# Fitting a Minibinder to a Helix-Turn-Helix Regulator

How do you cover a greasy helical surface while satisfying the charges scattered around it? That is the problem posed by this helix-turn-helix transcriptional regulator from Marvinbryantia. Our binder has 68 residues, arranged as two helices joined by a loop.

Target sequence: MILFHMQEIIRLYHTLPSCASLSIKIHILQILELFFQADCFLENTISSKEKDSQNKLKKVIEYIHENYAGPISLPDLAKICFMSPNYFCHYFKQEIGKPPIAFINEYRIQKACQILTDSELPVSQVALSVGFDNFSYFIRKFREYKNVTPTEYRSHL

Starting binder: MNAEEALERVIKFVKRLKRRFRRFLRRYAGKPGYRRKFREWVRRNFKRLIRIDRLHDRYEELEREERQ

Co-folded model of the target and the binder:
Amino acid sequence: MILFHMQEIIRLYHTLPSCASLSIKIHILQILELFFQADCFLENTISSKEKDSQNKLKKVIEYIHENYAGPISLPDLAKICFMSPNYFCHYFKQEIGKPPIAFINEYRIQKACQILTDSELPVSQVALSVGFDNFSYFIRKFREYKNVTPTEYRSHL
Amino acid sequence: MNAEEALERVIKFVKRLKRRFRRFLRRYAGKPGYRRKFREWVRRNFKRLIRIDRLHDRYEELEREERQ
């Protein structure tokens, strides 16, 4: 992953010494390889197949938006695209830039923010209403995405 | 420019490119069309990465010269 290599270059610089120059160069070359791989898809070959894939992905996103508050299974998402669950996870990450689970969690947190703003519903009930069945997990994800707790988010309104 | 200065510039440019990529991810990750936008970002930033690579080569040359 490109971001990982950039982080490693910076870390190696700060930890020093003699082998860091070679290790830094290796990471630079790995980023170069990723850039070349990304550029290998030539224009003018956007096919009906690629357009159909974009439409299927849009339907997956719509399904998530309509069903986020309840359980979402990866097999159900994969069926929308006519893919196996394993292949779907790779496809989704490649097209969206993050795994399906991370996308769902982020969307649920965005919806939680709306409810925190629009109501006085207790924070534990907000978590349930957007599809989190583990409150500690919800708090951890909320902090991860918003950098504050849900209570803090609500009080800064 | 000495070897230390060259390496510091490599790291400075890597940090700048990392910041550009994080901004790109915030805007386009999680949306349909990410793959096409990523290719466009790569093409726009390719010269910046080449500059980093060349500067690191210069760092290696300077380091060898300083070792004698």

All structures and binding outcomes here are computed predictions, not measurements. Each candidate is built on, and compared with, the running best, initially the starting binder. Mutated residues belong to the binder, and the partners they touch belong to the target.

## Along the two helices

Problem: K15 in helix 1 rests against I10, and Y34 in helix 2 against E95, I96 and G97. Say we engineer K15Y+Y34I. Predicted gain, loss, or no real change in binding?

Solution: Loss. No reliable binding arrangement emerges, and we cannot tell which mutation is responsible.

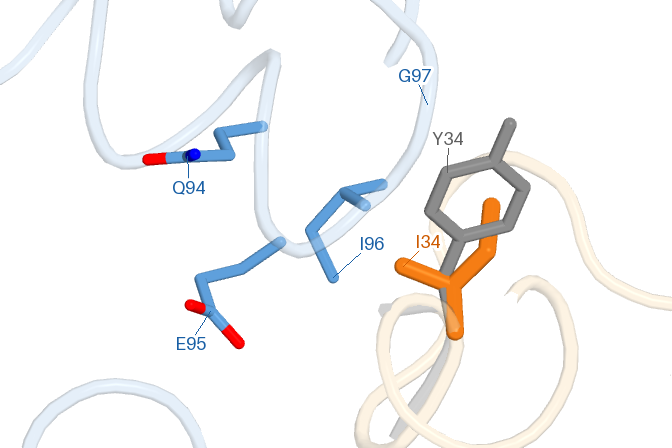
Y34I overlaid on the earlier pose near target Q94–G97, with the old side chain gray, the new orange and the target blue. Throughout, dashed lines are the polar contacts of just the one model drawn; a bond that most other predictions lack is treated as absent in the text.

Problem: F38 in helix 2 contacts I2 and A38. If we make F38I, do we lose predicted affinity?

Solution: Yes, it falls, and the binder's placement becomes uncertain. Isoleucine is also hydrophobic, so the ring's size and shape probably matter.

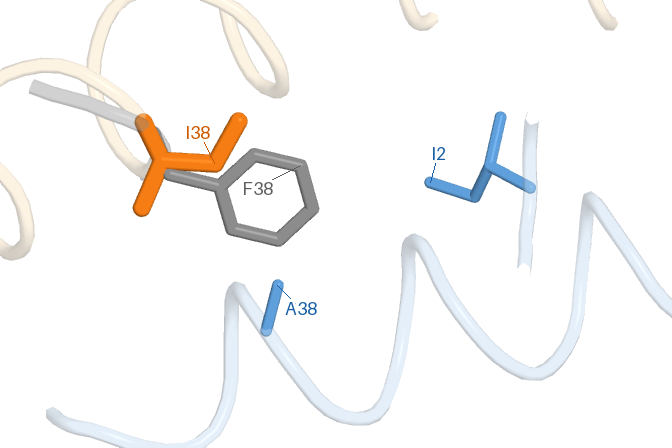
F38I overlaid on the earlier pose beside target I2 and A38.

Problem: D53 in helix 2 forms a salt bridge with K25 and lies against I28 and L32. Is D53L a predicted improvement?

Solution: Yes, and it becomes the running best. Leucine meets I28 and L29, while binder E60 takes over pairing with K25. This greasy patch probably prefers hydrocarbon to a carboxylate, which is costly to strip of water.

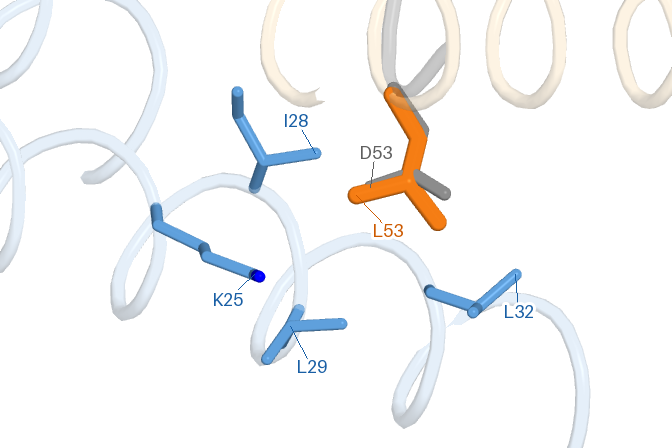
D53L among target K25, I28, L29 and L32.

Problem: In helix 2, R35 pairs with E95 and R43 with D39. Would R35Q+R43K be expected to raise or lower binding?

Solution: Lower it. Neither replacement holds a steady contact, and binder G30 loses its backbone hydrogen bond to target I96. The salt bridges may help position the loop.

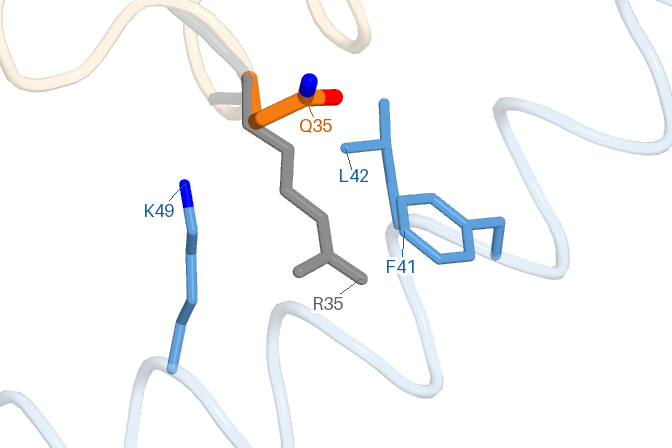
R35Q near target F41, L42 and K49, with the old binder overlaid on the new pose.

Problem: R22 in helix 1 grazes L3 and Q7; F46 in helix 2 contacts L32 and F36. Would you keep R22E+F46M or drop it?

Solution: Keep it as the running best; predicted binding improves. E22 only brushes L3, while M46 lies against F35 and F36. Flexible methionine may fit these rings better, though either mutation could be responsible.

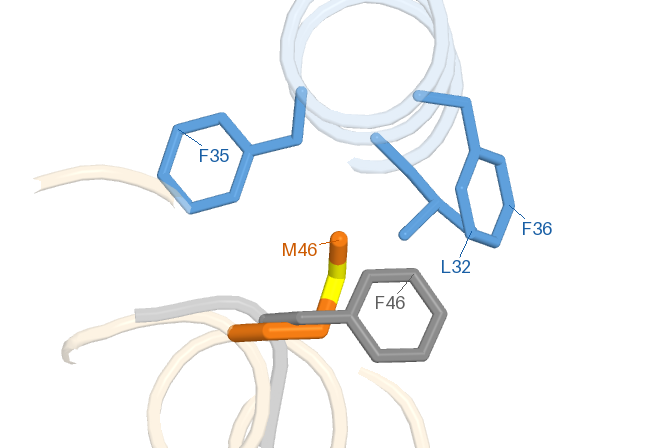
F46M beside target L32, F35 and F36.

Problem: In helix 1, I11 contacts I9 and Y13, and K15 contacts I10. Say we introduce I11V+K15E. Predicted gain, loss, or no real change?

Solution: No real change, so the running best stands. V11 touches I10 and Y13, and E15 still touches I10, suggesting that position 15's charge matters little.

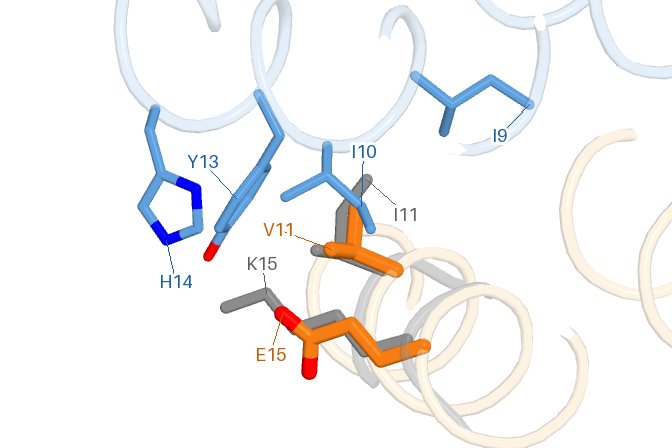
I11V+K15E beside target I9, I10, Y13 and H14.

Problem: K18 in helix 1 spans L3, M6 and Q7; Y59 in helix 2 skims P17 and S21. Does K18A+Y59N cost predicted affinity?

Solution: Yes, a great deal. A18 reaches only M6, and N59 grazes S21. Losing lysine's long hydrocarbon stem is a plausible cause.

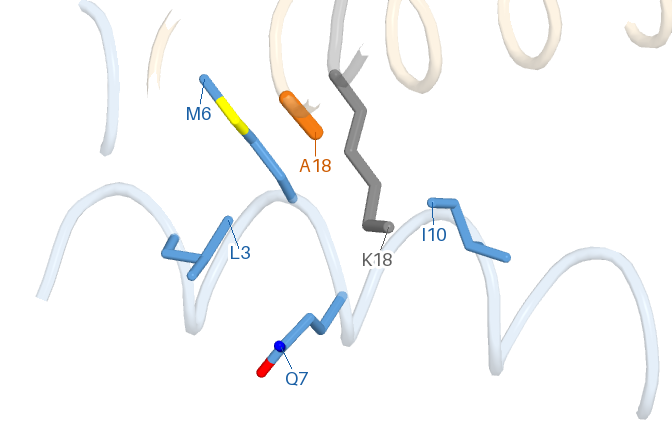
K18A facing target L3, M6, Q7 and I10.

## Around the loop and across the interface

Problem: Just past the loop, Y34 contacts I96 and G97; farther on, R43 pairs with D39. Does Y34M+R43W improve modelled binding?

Solution: No, it is a large regression. Neither replacement keeps a steady partner, and binder G30 and R35 release target I96 and E95. These contacts seem to depend on one another.

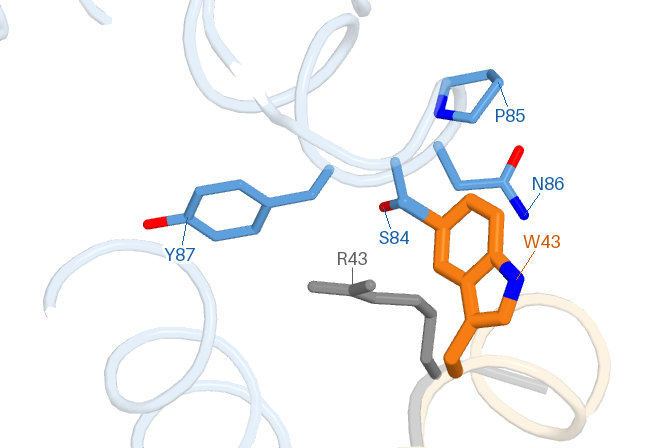
R43W near target S84–Y87, with the old binder overlaid on the new pose.

Problem: L17 in helix 1 touches M6, and Y34 touches I96 and G97. Should we expect L17I+Y34K to raise or lower binding?

Solution: Lower it, sharply. I17 retains M6, but K34 finds no steady partner, and binder G30 and R35 let go again. Suspicion falls on the missing tyrosine.

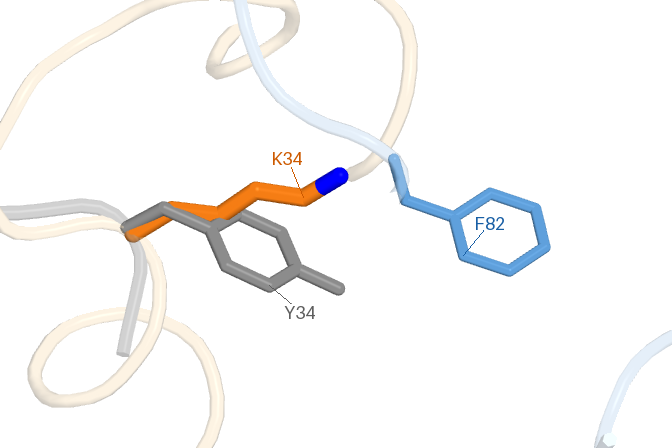
Y34K near target F82, with the old binder overlaid on the new pose.

Problem: E8 in helix 1 grazes Y13; E60 in helix 2 pairs with K25. Keep E8V+E60D or drop it?

Solution: Either way; predicted binding hardly shifts, and the running best stays. V8 still only grazes Y13. The shorter D60 hydrogen-bonds to S21 instead of pairing with K25, perhaps an even trade.

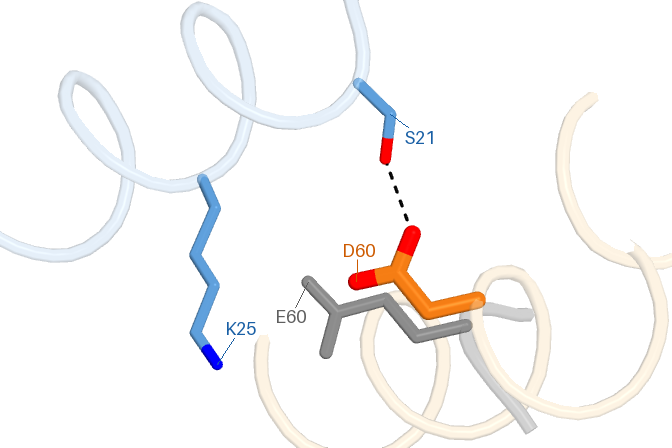
E60D with target S21 and K25.

Problem: Y34 lies on I96 and G97, while Y59 skims P17 and S21. Say we build Y34D+Y59K. Predicted gain, loss, or no real change?

Solution: Loss. K59 hydrogen-bonds to S21, but D34 holds nothing steadily, and binder G30 and R35 lose their partners. The new bond apparently cannot compensate.

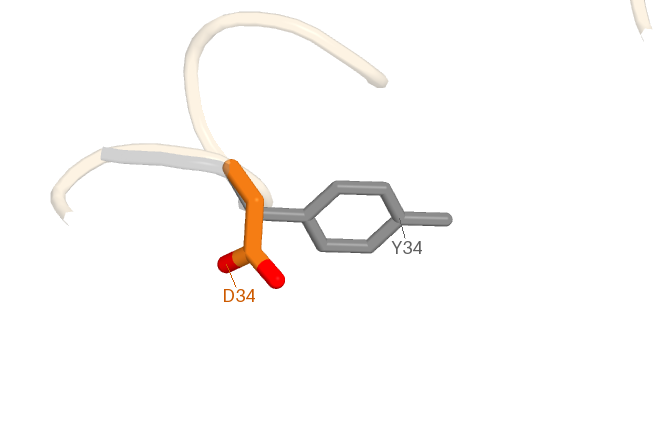
Y34D, with the old binder overlaid on the new pose and no target residue close enough to draw.

Problem: E8 brushes Y13; L49 in helix 2 contacts I31, L32 and F35. If we make E8I+L49Q, do we lose predicted affinity?

Solution: No, it holds, leaving the running best in place. I8 remains peripheral. Q49 keeps leucine's partners and hydrogen-bonds to the backbone of I28, which may offset burying a polar amide.

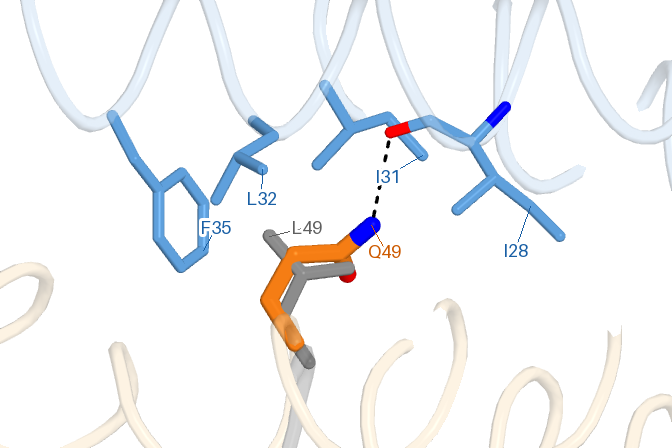
L49Q among target I28, I31, L32 and F35.

Problem: A29 in the loop grazes I96, G97 and K98; L53 contacts I28 and L29. Is A29G+L53K a predicted improvement?

Solution: No, a regression. K53 touches I28, L29 and L32, but G29 has no steady contact, and binder G30 and Y34 lose their hold on target I96. Glycine may loosen the loop, or lysine's charge may suit the greasy patch poorly.

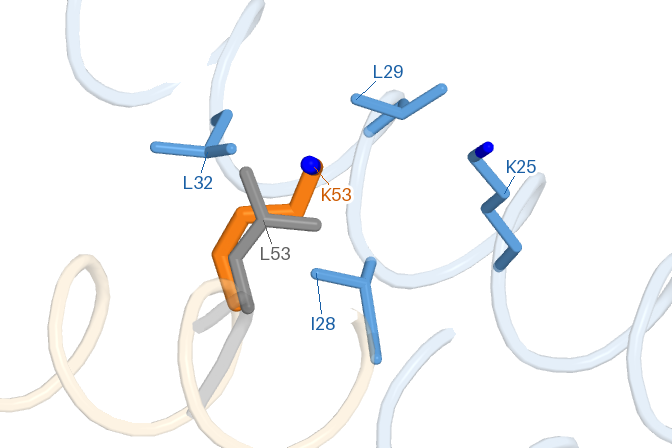
L53K among target K25, I28, L29 and L32.

## The far end of helix 2 and the remaining surface

Problem: K15 touches I10. H56 in helix 2 hydrogen-bonds to the backbone of S21 and contacts S21, I24, K25 and I28. Would K15E+H56A be expected to raise or lower binding?

Solution: Neither, so the running best stands. E15 keeps I10, and A56 merely brushes I28. Binder E63 gains a hydrogen bond to target S21, perhaps making up for histidine.

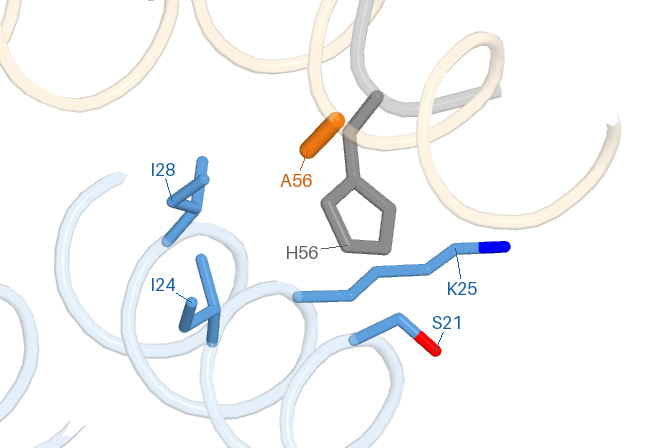
H56A facing target S21, I24, K25 and I28.

Problem: Y28 in helix 1 grazes I96, and N45 in helix 2 grazes F35. Would you keep Y28L+N45Q?

Solution: Drop it; predicted binding suffers badly, with no dependable pose. Such light contacts do not explain the result.

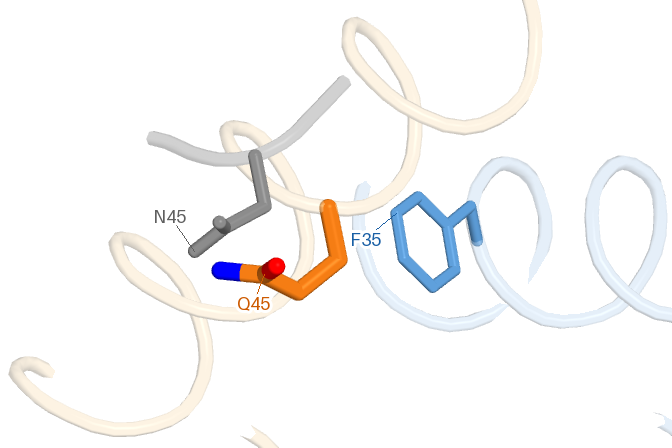
N45Q overlaid on the earlier pose beside target F35.

Problem: H56 lies against S21, I24, K25 and I28, while Y59 skims P17 and S21. Say we engineer H56S+Y59N. Predicted gain, loss, or no real change?

Solution: Gain, giving a new running best. S56 only brushes K25 and I28, but N59 and binder E63 both hydrogen-bond to target S21. Smaller side chains may let this end settle. Since Y59N is tolerated here, K18A looks the likelier cause of the earlier loss.

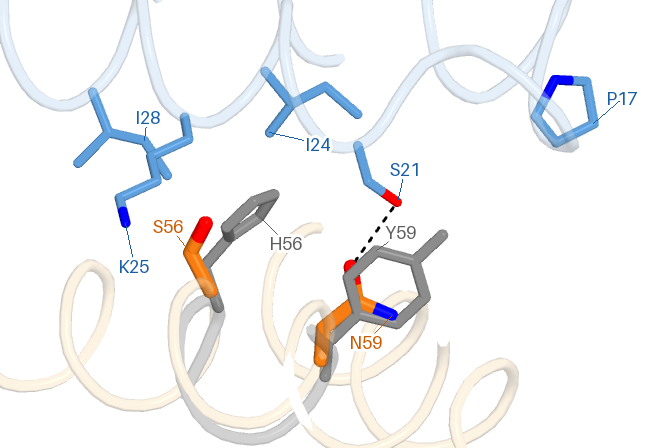
H56S+Y59N beside target P17, S21, I24, K25 and I28.

Problem: L7 in helix 1 contacts Y13, and R43 pairs with D39. Does L7F+R43L cost predicted affinity?

Solution: Yes, heavily. F7 touches Y13, P17 and I24, and L43 meets L42, but the D39 salt bridge goes, as does binder N59's bond to target S21. Extra hydrophobic contact apparently cannot replace these, or the ring may crowd its neighbors.

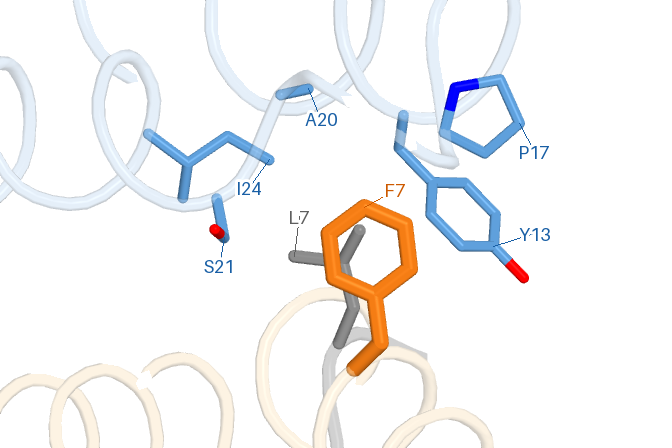
L7F among target Y13, P17, A20, S21 and I24.

Problem: V10 in helix 1 grazes I24 and I28; Y34 contacts E95, I96 and G97. Does V10Q+Y34H improve modelled binding?

Solution: No, it is far worse. Q10 grazes the same pair, but the binder shifts, H34 only brushes E50, and binder G30 loses target I96. Histidine's smaller, more polar ring may be a poor substitute for tyrosine's.

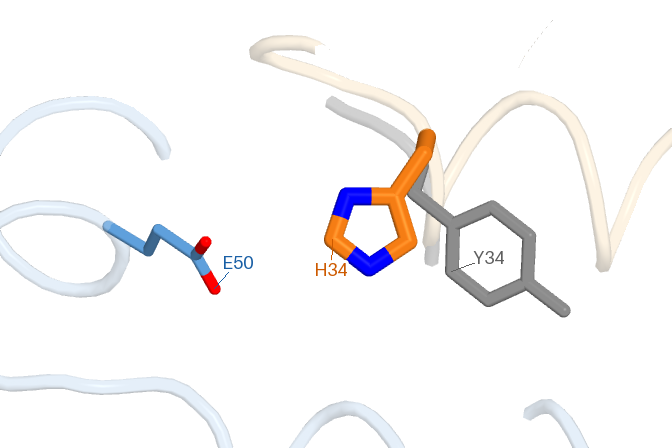
Y34H near target E50, with the old binder overlaid on the new pose.

Problem: F21 in helix 1 contacts I2 and L3, and Y34 covers E95, I96 and G97. Would you expect F21R+Y34H to raise or lower binding?

Solution: Lower it greatly, leaving no convincing pose. Placing a charge against hydrophobic residues probably compounds the loss of tyrosine.

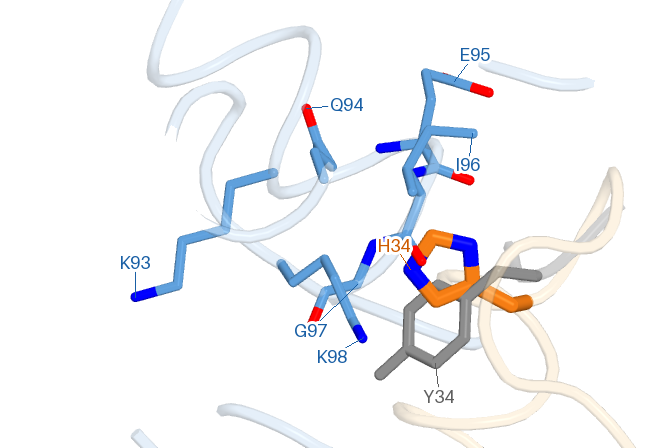
Y34H overlaid on the earlier pose beside target K93–K98.

## What this target asks of a binder

The best design carries R22E+F46M+D53L+H56S+Y59N. It has a confidently modelled interface and is predicted to bind far better than the starting binder.

Final binder: MNAEEALERVIKFVKRLKRRFERFLRRYAGKPGYRRKFREWVRRNMKRLIRILRLSDRNEELEREERQ

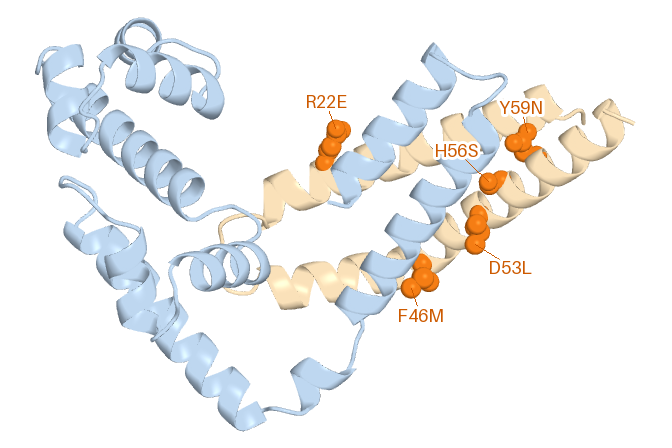
The final complex, with the target pale blue, the binder pale orange and the changed side chains as orange spheres.

The predictions favor hydrophobic coverage of the target's helices: binder F21 and F38 around target I2, M46 against target F35 and F36, and L53 against target I28 and L29. They also appear to favor a long side chain at binder position 18, reaching target L3 and M6.

Near the loop, they favor binder Y34, the backbone bond from G30 to target I96, and R35 and R43 paired with target E95 and D39. Every candidate replacing Y34 or either arginine fares worse, although each carries a second mutation.

At the far end, they favor small polar residues at binder positions 56 and 59, with hydrogen bonds to target S21 and acidic partners for target K25. Binder positions 8, 11, 15, 49 and 60 tolerate the substitutions tried. The predictions argue against charge at binder positions 21 and 53, against shrinking F38, and against assuming that lightly touching residues such as Y28 and N45 are free to change.